# A nanobody at the surface of UPF0102 protein IJ21_21350

The starting design is a 125-residue nanobody that sits across the strands of its target, UPF0102 protein IJ21_21350 from Paenibacillaceae, and reaches the neighbouring loops and helices. Every structure and every verdict on binding here comes from computation, not from experiment.

Target sequence: MNNEYGRMPSALSRRHVTGRKGEQAALEHLERHGYTIIGRNWRCRSGELDLIATEGDRIVFVEVRSRRSVNRFGTPLESVDVRKQLQVRATAQVFLRARGLEHCKIRFDVIAVIIGPGGEIAELKHIEGAF

Starting nanobody: EVQLLESGGGEVQPGGSLRLSCAASGFTFSRSHMSWYRQAPGKQREWVSTIFRHGNTLYAESVKGRFTISRDNAKNTLYLQMSSLRAEDTAVYYCAKARDRNFDLFNDEEDYDYWGQGTLVTVKP

In silico complex, binder last:
Amino acid sequence: MNNEYGRMPSALSRRHVTGRKGEQAALEHLERHGYTIIGRNWRCRSGELDLIATEGDRIVFVEVRSRRSVNRFGTPLESVDVRKQLQVRATAQVFLRARGLEHCKIRFDVIAVIIGPGGEIAELKHIEGAF
Amino acid sequence: EVQLLESGGGEVQPGGSLRLSCAASGFTFSRSHMSWYRQAPGKQREWVSTIFRHGNTLYAESVKGRFTISRDNAKNTLYLQMSSLRAEDTAVYYCAKARDRNFDLFNDEEDYDYWGQGTLVTVKP
Repeated sequence: MNNEYGRMPSALSRRHVTGRKGEQAALEHLERHGYTIIGRNWRCRSGELDLIATEGDRIVFVEVRSRRSVNRFGTPLESVDVRKQLQVRATAQVFLRARGLEHCKIRFDVIAVIIGPGGEIAELKHIEGAF
Repeated sequence: EVQLLESGGGEVQPGGSLRLSCAASGFTFSRSHMSWYRQAPGKQREWVSTIFRHGNTLYAESVKGRFTISRDNAKNTLYLQMSSLRAEDTAVYYCAKARDRNFDLFNDEEDYDYWGQGTLVTVKP
């Protein structure tokens, strides 16, 4: 943290920027690979879906995980705990019902994004069928 | 100016087939998401199917397995191949062009800014 009189980015502000950069990188990755984005930050009482896309005749729900490169210690970024998996699955079912798509093939993916010191995308890993 | 012109409607026996076409002009067809909607007498217009610019497709449950949406970008034409037709498929079928936005829901009428005049499909009792 800088020792200046001026305003400093808060830790919360940096997390928001990292999350937005990660989500944008994930969106661009999907579009380059033949997916079509059909939802972003879709919310209901059950939770939020980060990205919703189509691939062929399948609807893919993508959980986006972002981390700055200095925070690589610990649990792998692509790992999603069981409670979060259940929340995402429940929220996806609400989306599917609301849009009349319960009959569609679905998949749950994770896109893990490492943000470098300069704010650039250092790594991006797309795990199809992650859960 | 954007124009969408449907054709191919008509009368058919139950279990029969029809192919609808939508001739498009006035926009870059190959970069657009396109849909078919239908409206039965006295009912609200309902989504039938979408084909996205990359060729991905989605179908309403009521038509999945019986209808096939396709596009020919060289001819600027959207198609709906309908098979195993039933009385409940009787409706006016509309071609619709999606708005040029990144985050819109694709099977909500608000996602579409241009619509054709429709073509009538009648499945006889």

Numbering is sequential along each chain and follows no antibody scheme. Two binding loops, CDR2 and CDR3, form most of the interface. In CDR2, Phe52 and Leu58 cover a patch made of target Thr36, Ile38, Thr54 and Ile59, while Asn56 hydrogen-bonds along its edge. In CDR3, Phe103 rests against target Leu27 and Arg40, and Leu105 and Asn107 meet target Arg99. Framework residues Trp47 and Glu61 lean on target Leu101 and His103, respectively.

Each round mutates the reference, meaning the best design so far. Mutations are carried forward only when they improve on it.

## CDR2 and the turn at target Gly56

Round 1 introduces p.Asn56Gln/p.Asp104Met, which underperforms the reference in silico. Binder Asn56 hydrogen-bonds to the backbone of target Gly34, Thr54 and Gly56, whereas binder Asp104 only grazes target Ile38. Glutamine keeps the amide but sets it one carbon farther out, which may spoil that geometry. The variant has no reliable predicted pose, so neither mutation can be singled out.

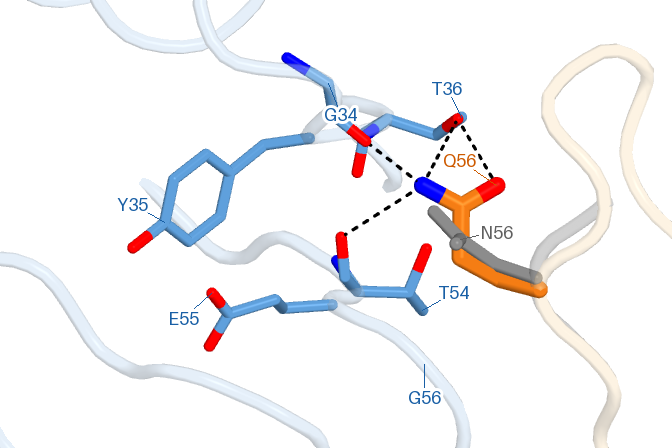
Close-up of p.Asn56Gln, with the old side chain in gray, the new one in orange, and target residues including Gly34, Thr54 and Gly56 in blue. Here and below, any dashes link polar atoms that lie close in one sampled model; a bond that most other predictions lack is treated as absent in the text.

In round 2, p.Asn56Ser/p.Leu58Phe underperforms by a wide margin in silico. Binder Leu58 normally fits against target Thr54 and Ile59, and a rigid aromatic ring may be too bulky there. Serine also shortens the polar side chain at binder position 56. With no dependable placement for the variant, the two effects cannot be separated.

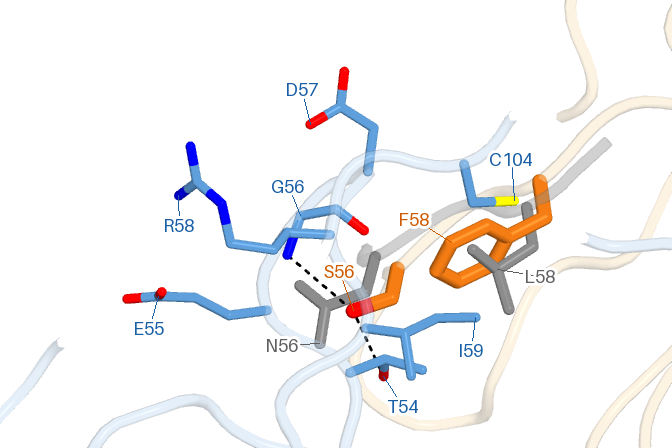
The p.Asn56Ser/p.Leu58Phe pair beside target Thr54, Gly56 and Ile59.

## CDR3 and the strand around target Ile38

Round 3 tests p.Asp104Glu/p.Asn107Ser, and the pair underperforms in silico. Binder Glu104 gains a salt bridge to target Arg99. However, binder Asn107 hydrogen-bonds to both the backbone and the side chain of that arginine, and the shorter serine hardly reaches it. The new charge pair apparently does not repay the lost bonds.

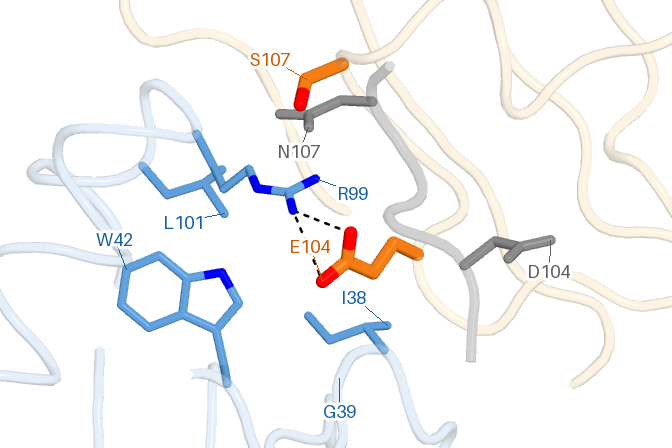
The p.Asp104Glu/p.Asn107Ser pair with target Ile38, Arg99 and Leu101.

With p.Phe103Tyr/p.Asn107Thr, round 4 roughly matches the reference in silico, and neither mutation is kept. Binder Tyr103 stays on target Arg40, trades Leu27 for Ile37, and pairs its backbone with that of Gly39. Binder Thr107 touches target Arg99 without hydrogen bonding, while binder Asp108 gains a salt bridge to it. Binder Asn56 loses its contacts with target Gly34 and Glu55. The gains and losses seem to cancel.

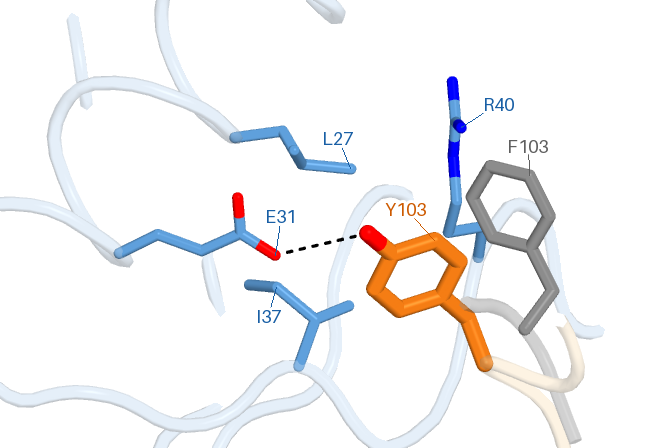
Close-up of p.Phe103Tyr among target Leu27, Glu31, Ile37 and Arg40.

The round 5 variant, p.Phe52Trp/p.Asp111Asn, underperforms in silico. Binder Phe52 lies over target Thr36, Ile38 and Thr54, while binder Asp111 has no lasting partner. The larger indole may fit poorly on these branched side chains, but the variant's pose is uncertain and the lost charge could matter too.

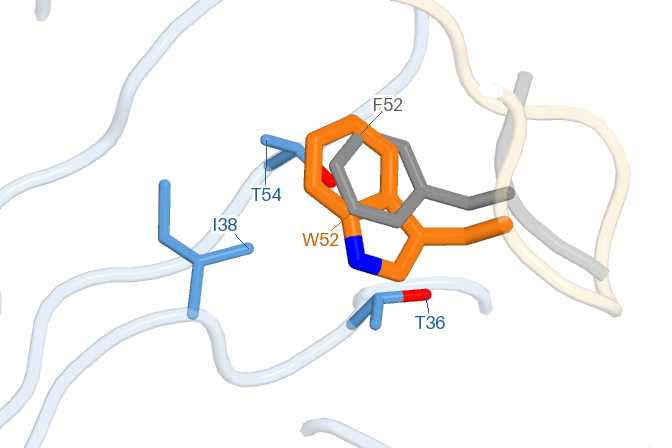
Close-up of p.Phe52Trp with target Thr36, Ile38 and Thr54.

Round 6 brings p.Phe103Tyr/p.Leu105Trp, which outperforms the reference in silico and replaces it. Binder Tyr103 keeps the contacts with target Leu27 and Arg40 and adds Ile37. Binder position 105 changes partners: leucine rests on target Arg99, but tryptophan lies against target Ile38 and makes a main-chain hydrogen bond with it. Covering a hydrophobic side chain while pairing with its backbone is a good way to grip a strand. That plausibly contributes, although the gain belongs to the two mutations together.

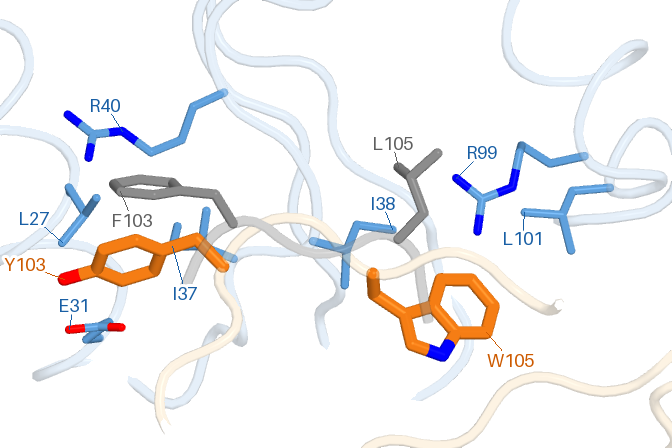
The p.Phe103Tyr/p.Leu105Trp pair with target Leu27, Ile37, Ile38, Arg40 and Arg99.

## CDR2 over target Thr36, Thr54 and Ile59

In round 7, p.Arg53Tyr/p.Thr57Tyr outperforms the new reference in silico, and both mutations carry forward. Binder Tyr57 preserves the main-chain bond to target Gly56 and adds packing against Asp57. Binder position 53 gives up the salt bridge that arginine makes to target Glu31 in the round 6 design, and its tyrosine finds no stable contact. Binder Asn56 also loses a bond to the side chain of target Thr54. The added packing may outweigh these losses, but the contacts explain the result only partly.

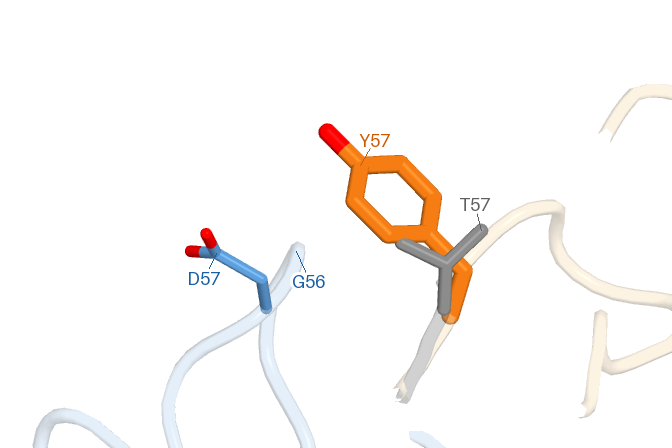
Close-up of p.Thr57Tyr beside target Gly56 and Asp57.

Round 8 tries p.Asn56Arg/p.Leu58Lys and underperforms heavily in silico. In the reference, binder Asn56 now bonds to target Thr36 as well as to the nearby backbone, and binder Leu58 still covers target Thr54 and Ile59. No trustworthy pose emerges for the variant. Arginine may be too long for the first site, and lysine would bring a charge, costly to bury, to the second.

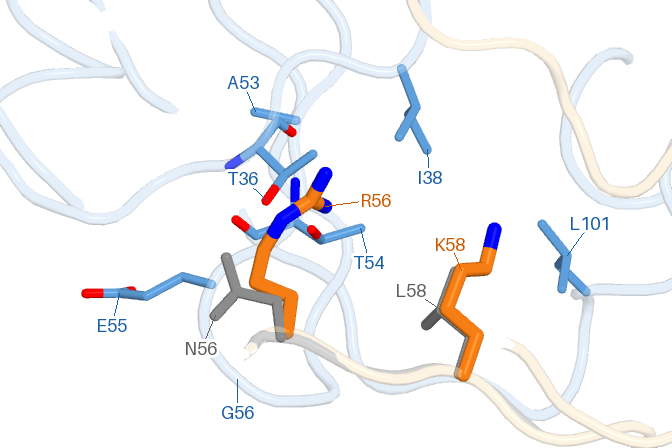
The p.Asn56Arg/p.Leu58Lys variant laid onto the earlier design's pose, near target Thr36, Thr54, Gly56 and Leu101.

The mutations of round 9, p.Leu58Thr/p.Asp111Glu, also underperform by a large margin in silico. Binder Asp111 only brushes target Arg99, and glutamate keeps its charge. Suspicion therefore falls on binder Thr58, which is shorter and more polar than leucine and may leave target Ile59 poorly covered. The variant cannot be placed well enough to confirm this.

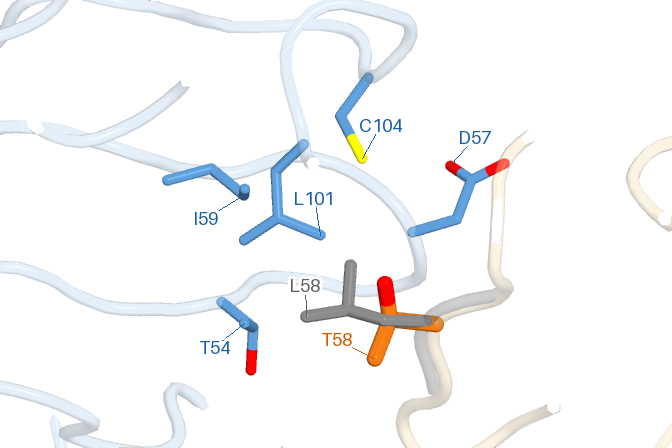
Close-up of p.Leu58Thr, overlaid on the earlier design's pose, with target Thr54, Ile59 and Leu101.

Round 10 combines p.Leu58Phe/p.Asp104Met, which greatly underperforms in silico. The pose is again unresolved. Binder Asp104 has only its marginal contact with target Ile38 to lose, whereas binder Leu58 is well seated. Aromatic, charged and small polar replacements at 58 have all accompanied large losses, suggesting that the site needs leucine's shape as well as its hydrophobicity. Methionine at 104 is not cleared, since it also appears in round 1.

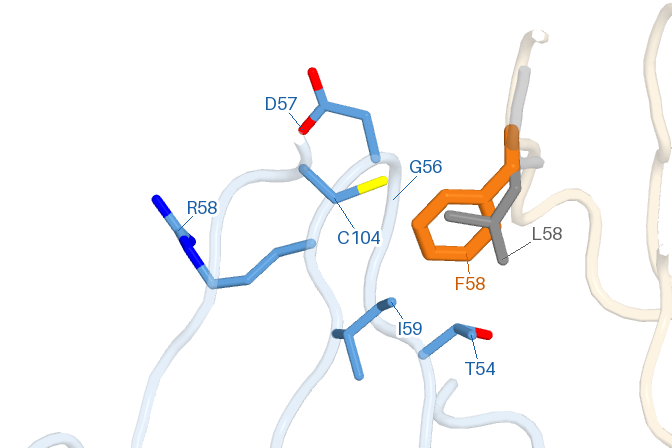
Close-up of p.Leu58Phe with target Thr54, Ile59 and Cys104.

For round 11 the change is p.Phe52Asn/p.His54Tyr, and it underperforms severely in silico. Binder Phe52 covers target Thr36 and Ile38 in the reference, while binder His54 merely skims target Glu31 and Gly34 to Thr36. Replacing the phenyl ring with a small amide probably removes useful nonpolar contact, though there is no credible pose to show it.

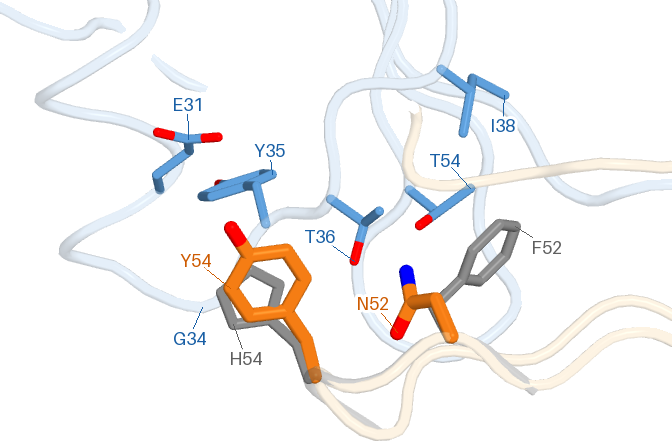
The p.Phe52Asn/p.His54Tyr variant laid onto the earlier design's pose, with target Glu31, Thr36, Ile38 and Thr54.

Round 12, p.Asn56Tyr/p.Asn107Asp, underperforms sharply in silico. It removes two hydrogen-bonding amides from the binder, one at the turn around target Gly56 and one at target Arg99. Tyrosine may crowd the turn. Aspartate could attract the arginine, but its side chain cannot donate a hydrogen bond to a backbone carbonyl. Both ideas remain conjecture because the variant settles into no clear position.

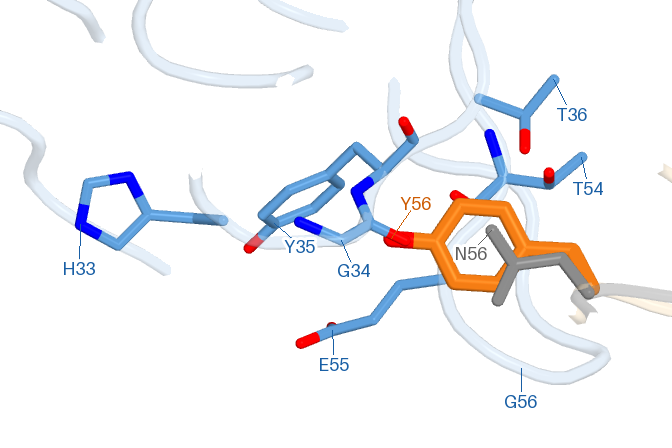
Close-up of p.Asn56Tyr, overlaid on the earlier design's pose, with target Gly34, Thr36, Thr54 and Gly56.

In round 13, p.Phe52Ser/p.Asn56Gly underperforms in silico. Binder Ser52 touches and hydrogen-bonds to target Thr36 but no longer reaches Ile38. Binder Gly56, having no side chain, loses the asparagine's bonds. CDR3 picks up contacts, with Trp105 engaging target Thr36 and Ile37 and Phe106 meeting target Leu101, but these seem insufficient to offset what CDR2 gives up.

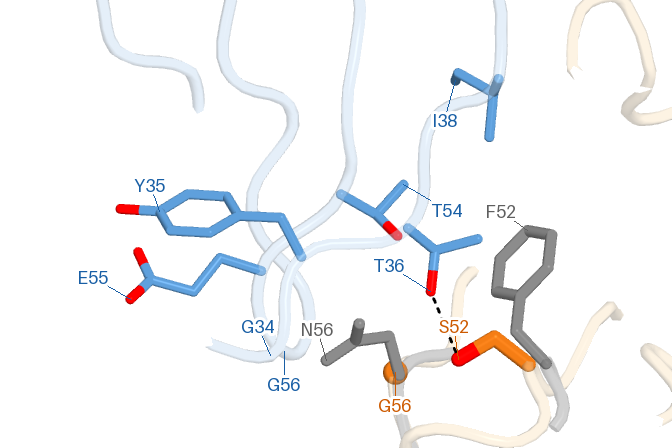
The p.Phe52Ser/p.Asn56Gly pair with target Thr36, Ile38, Thr54 and Gly56.

Round 14 makes p.His54Tyr/p.Tyr59Asn, and the result underperforms in silico. Binder Tyr54 stays as peripheral as the histidine. Binder Asn59 keeps the backbone hydrogen bond to target His103, and binder Lys64 gains a bond to the same residue. These contacts do not explain the decline.

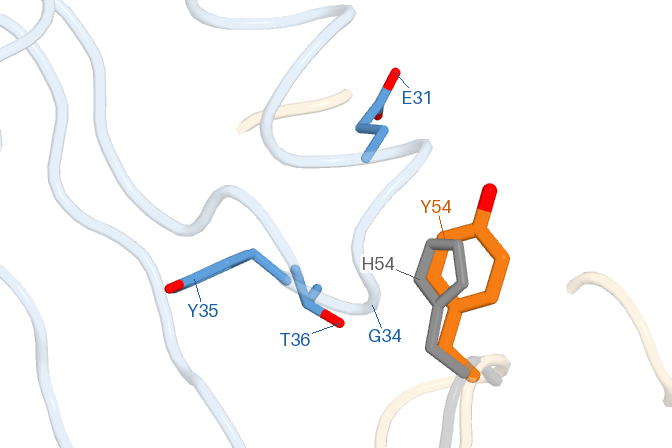
Close-up of p.His54Tyr near target Glu31, Gly34, Tyr35 and Thr36.

## The polar rim of the interface

Round 15 introduces p.Asn56Ser/p.Asn102Lys, which outperforms the reference in silico and takes its place. Binder Ser56 lacks the asparagine's bonds to the target backbone and Thr36, but it hydrogen-bonds to target Thr54 and still nestles against Thr54, Glu55 and Gly56. Binder Asn102 has no steady partner, whereas Lys102 just reaches target Glu31 and Ile37. Binder Asn107 loses its bond to the side chain of target Arg99.

The lysine may benefit from the nearby negative charge, though no salt bridge appears and neither mutation is tested alone. Serine is evidently acceptable at 56 in this background, which points to Phe58 as the likelier problem in round 2.

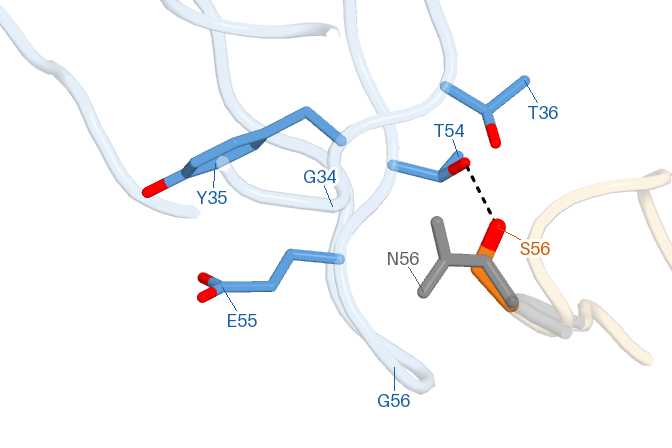
Close-up of p.Asn56Ser with target Thr36, Thr54, Glu55 and Gly56.

With p.Tyr103Arg/p.Asn107Arg, round 16 underperforms by a wide margin in silico. Binder Tyr103 lies among target Leu27, Glu31, Ile37 and Arg40 and bonds to the backbone of Gly39. Arginine forfeits these contacts and puts a positive charge next to target Arg40, and binder Trp105 loses its packing against target Ile38. Binder Arg107 retains the bond to the backbone of target Arg99 and adds packing, so repulsion and lost contact at 103 are the more plausible cause.

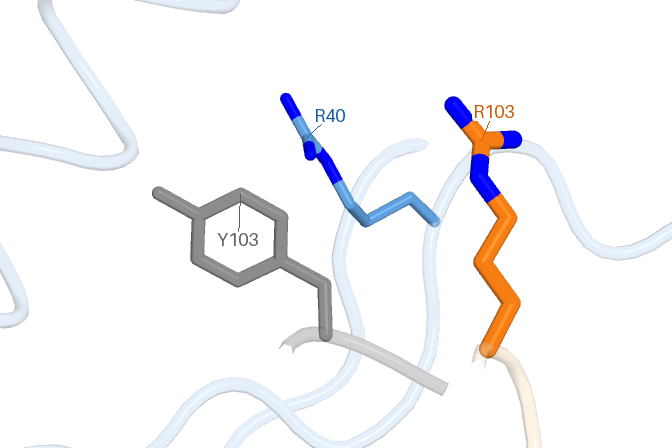
Close-up of p.Tyr103Arg beside target Arg40, with the old binder laid onto the new pose.

## The whole interface

The best design is the round 15 reference, carrying p.Arg53Tyr/p.Asn56Ser/p.Thr57Tyr/p.Asn102Lys/p.Phe103Tyr/p.Leu105Trp. It far outperforms the starting design in silico, and its interface is predicted with confidence.

Final nanobody: EVQLLESGGGEVQPGGSLRLSCAASGFTFSRSHMSWYRQAPGKQREWVSTIFYHGSYLYAESVKGRFTISRDNAKNTLYLQMSSLRAEDTAVYYCAKARDRKYDWFNDEEDYDYWGQGTLVTVKP

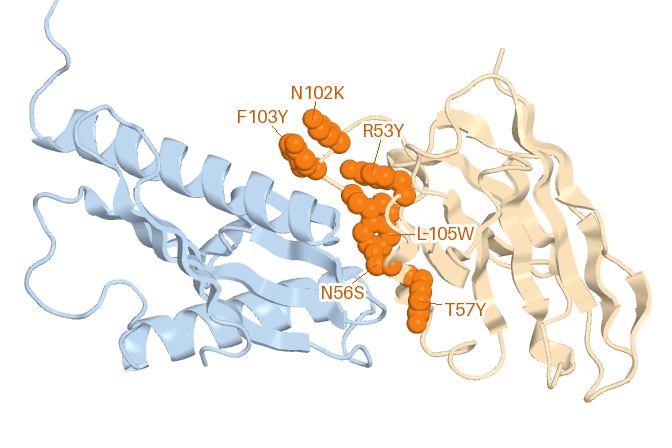
The final complex, with the target in pale blue, the binder in pale orange, and side chains that differ from the start as orange spheres.

The predictions favor a binder that covers the target's strands with well-fitted hydrophobic side chains and hydrogen-bonds to the exposed backbone. In CDR2, that means phenylalanine at 52, leucine at 58, and a compact polar residue, serine or asparagine, at 56. Tyrosine at 57 extends the contact to target Asp57. In CDR3, the favored combination is Tyr103 and Trp105 along target Ile37 to Arg40, with Asn107 bonding to the backbone of target Arg99. Binder Trp47, Tyr59 and Glu61 support the edge at target Leu101 and His103.

The predictions disfavor designs that replace binder Leu58, enlarge or remove the ring at 52, put a long side chain or glycine at 56, or place a positive charge at 103 beside target Arg40. Because every round changes two residues, these preferences are inferences, best supported where several replacements agree, as at binder Leu58.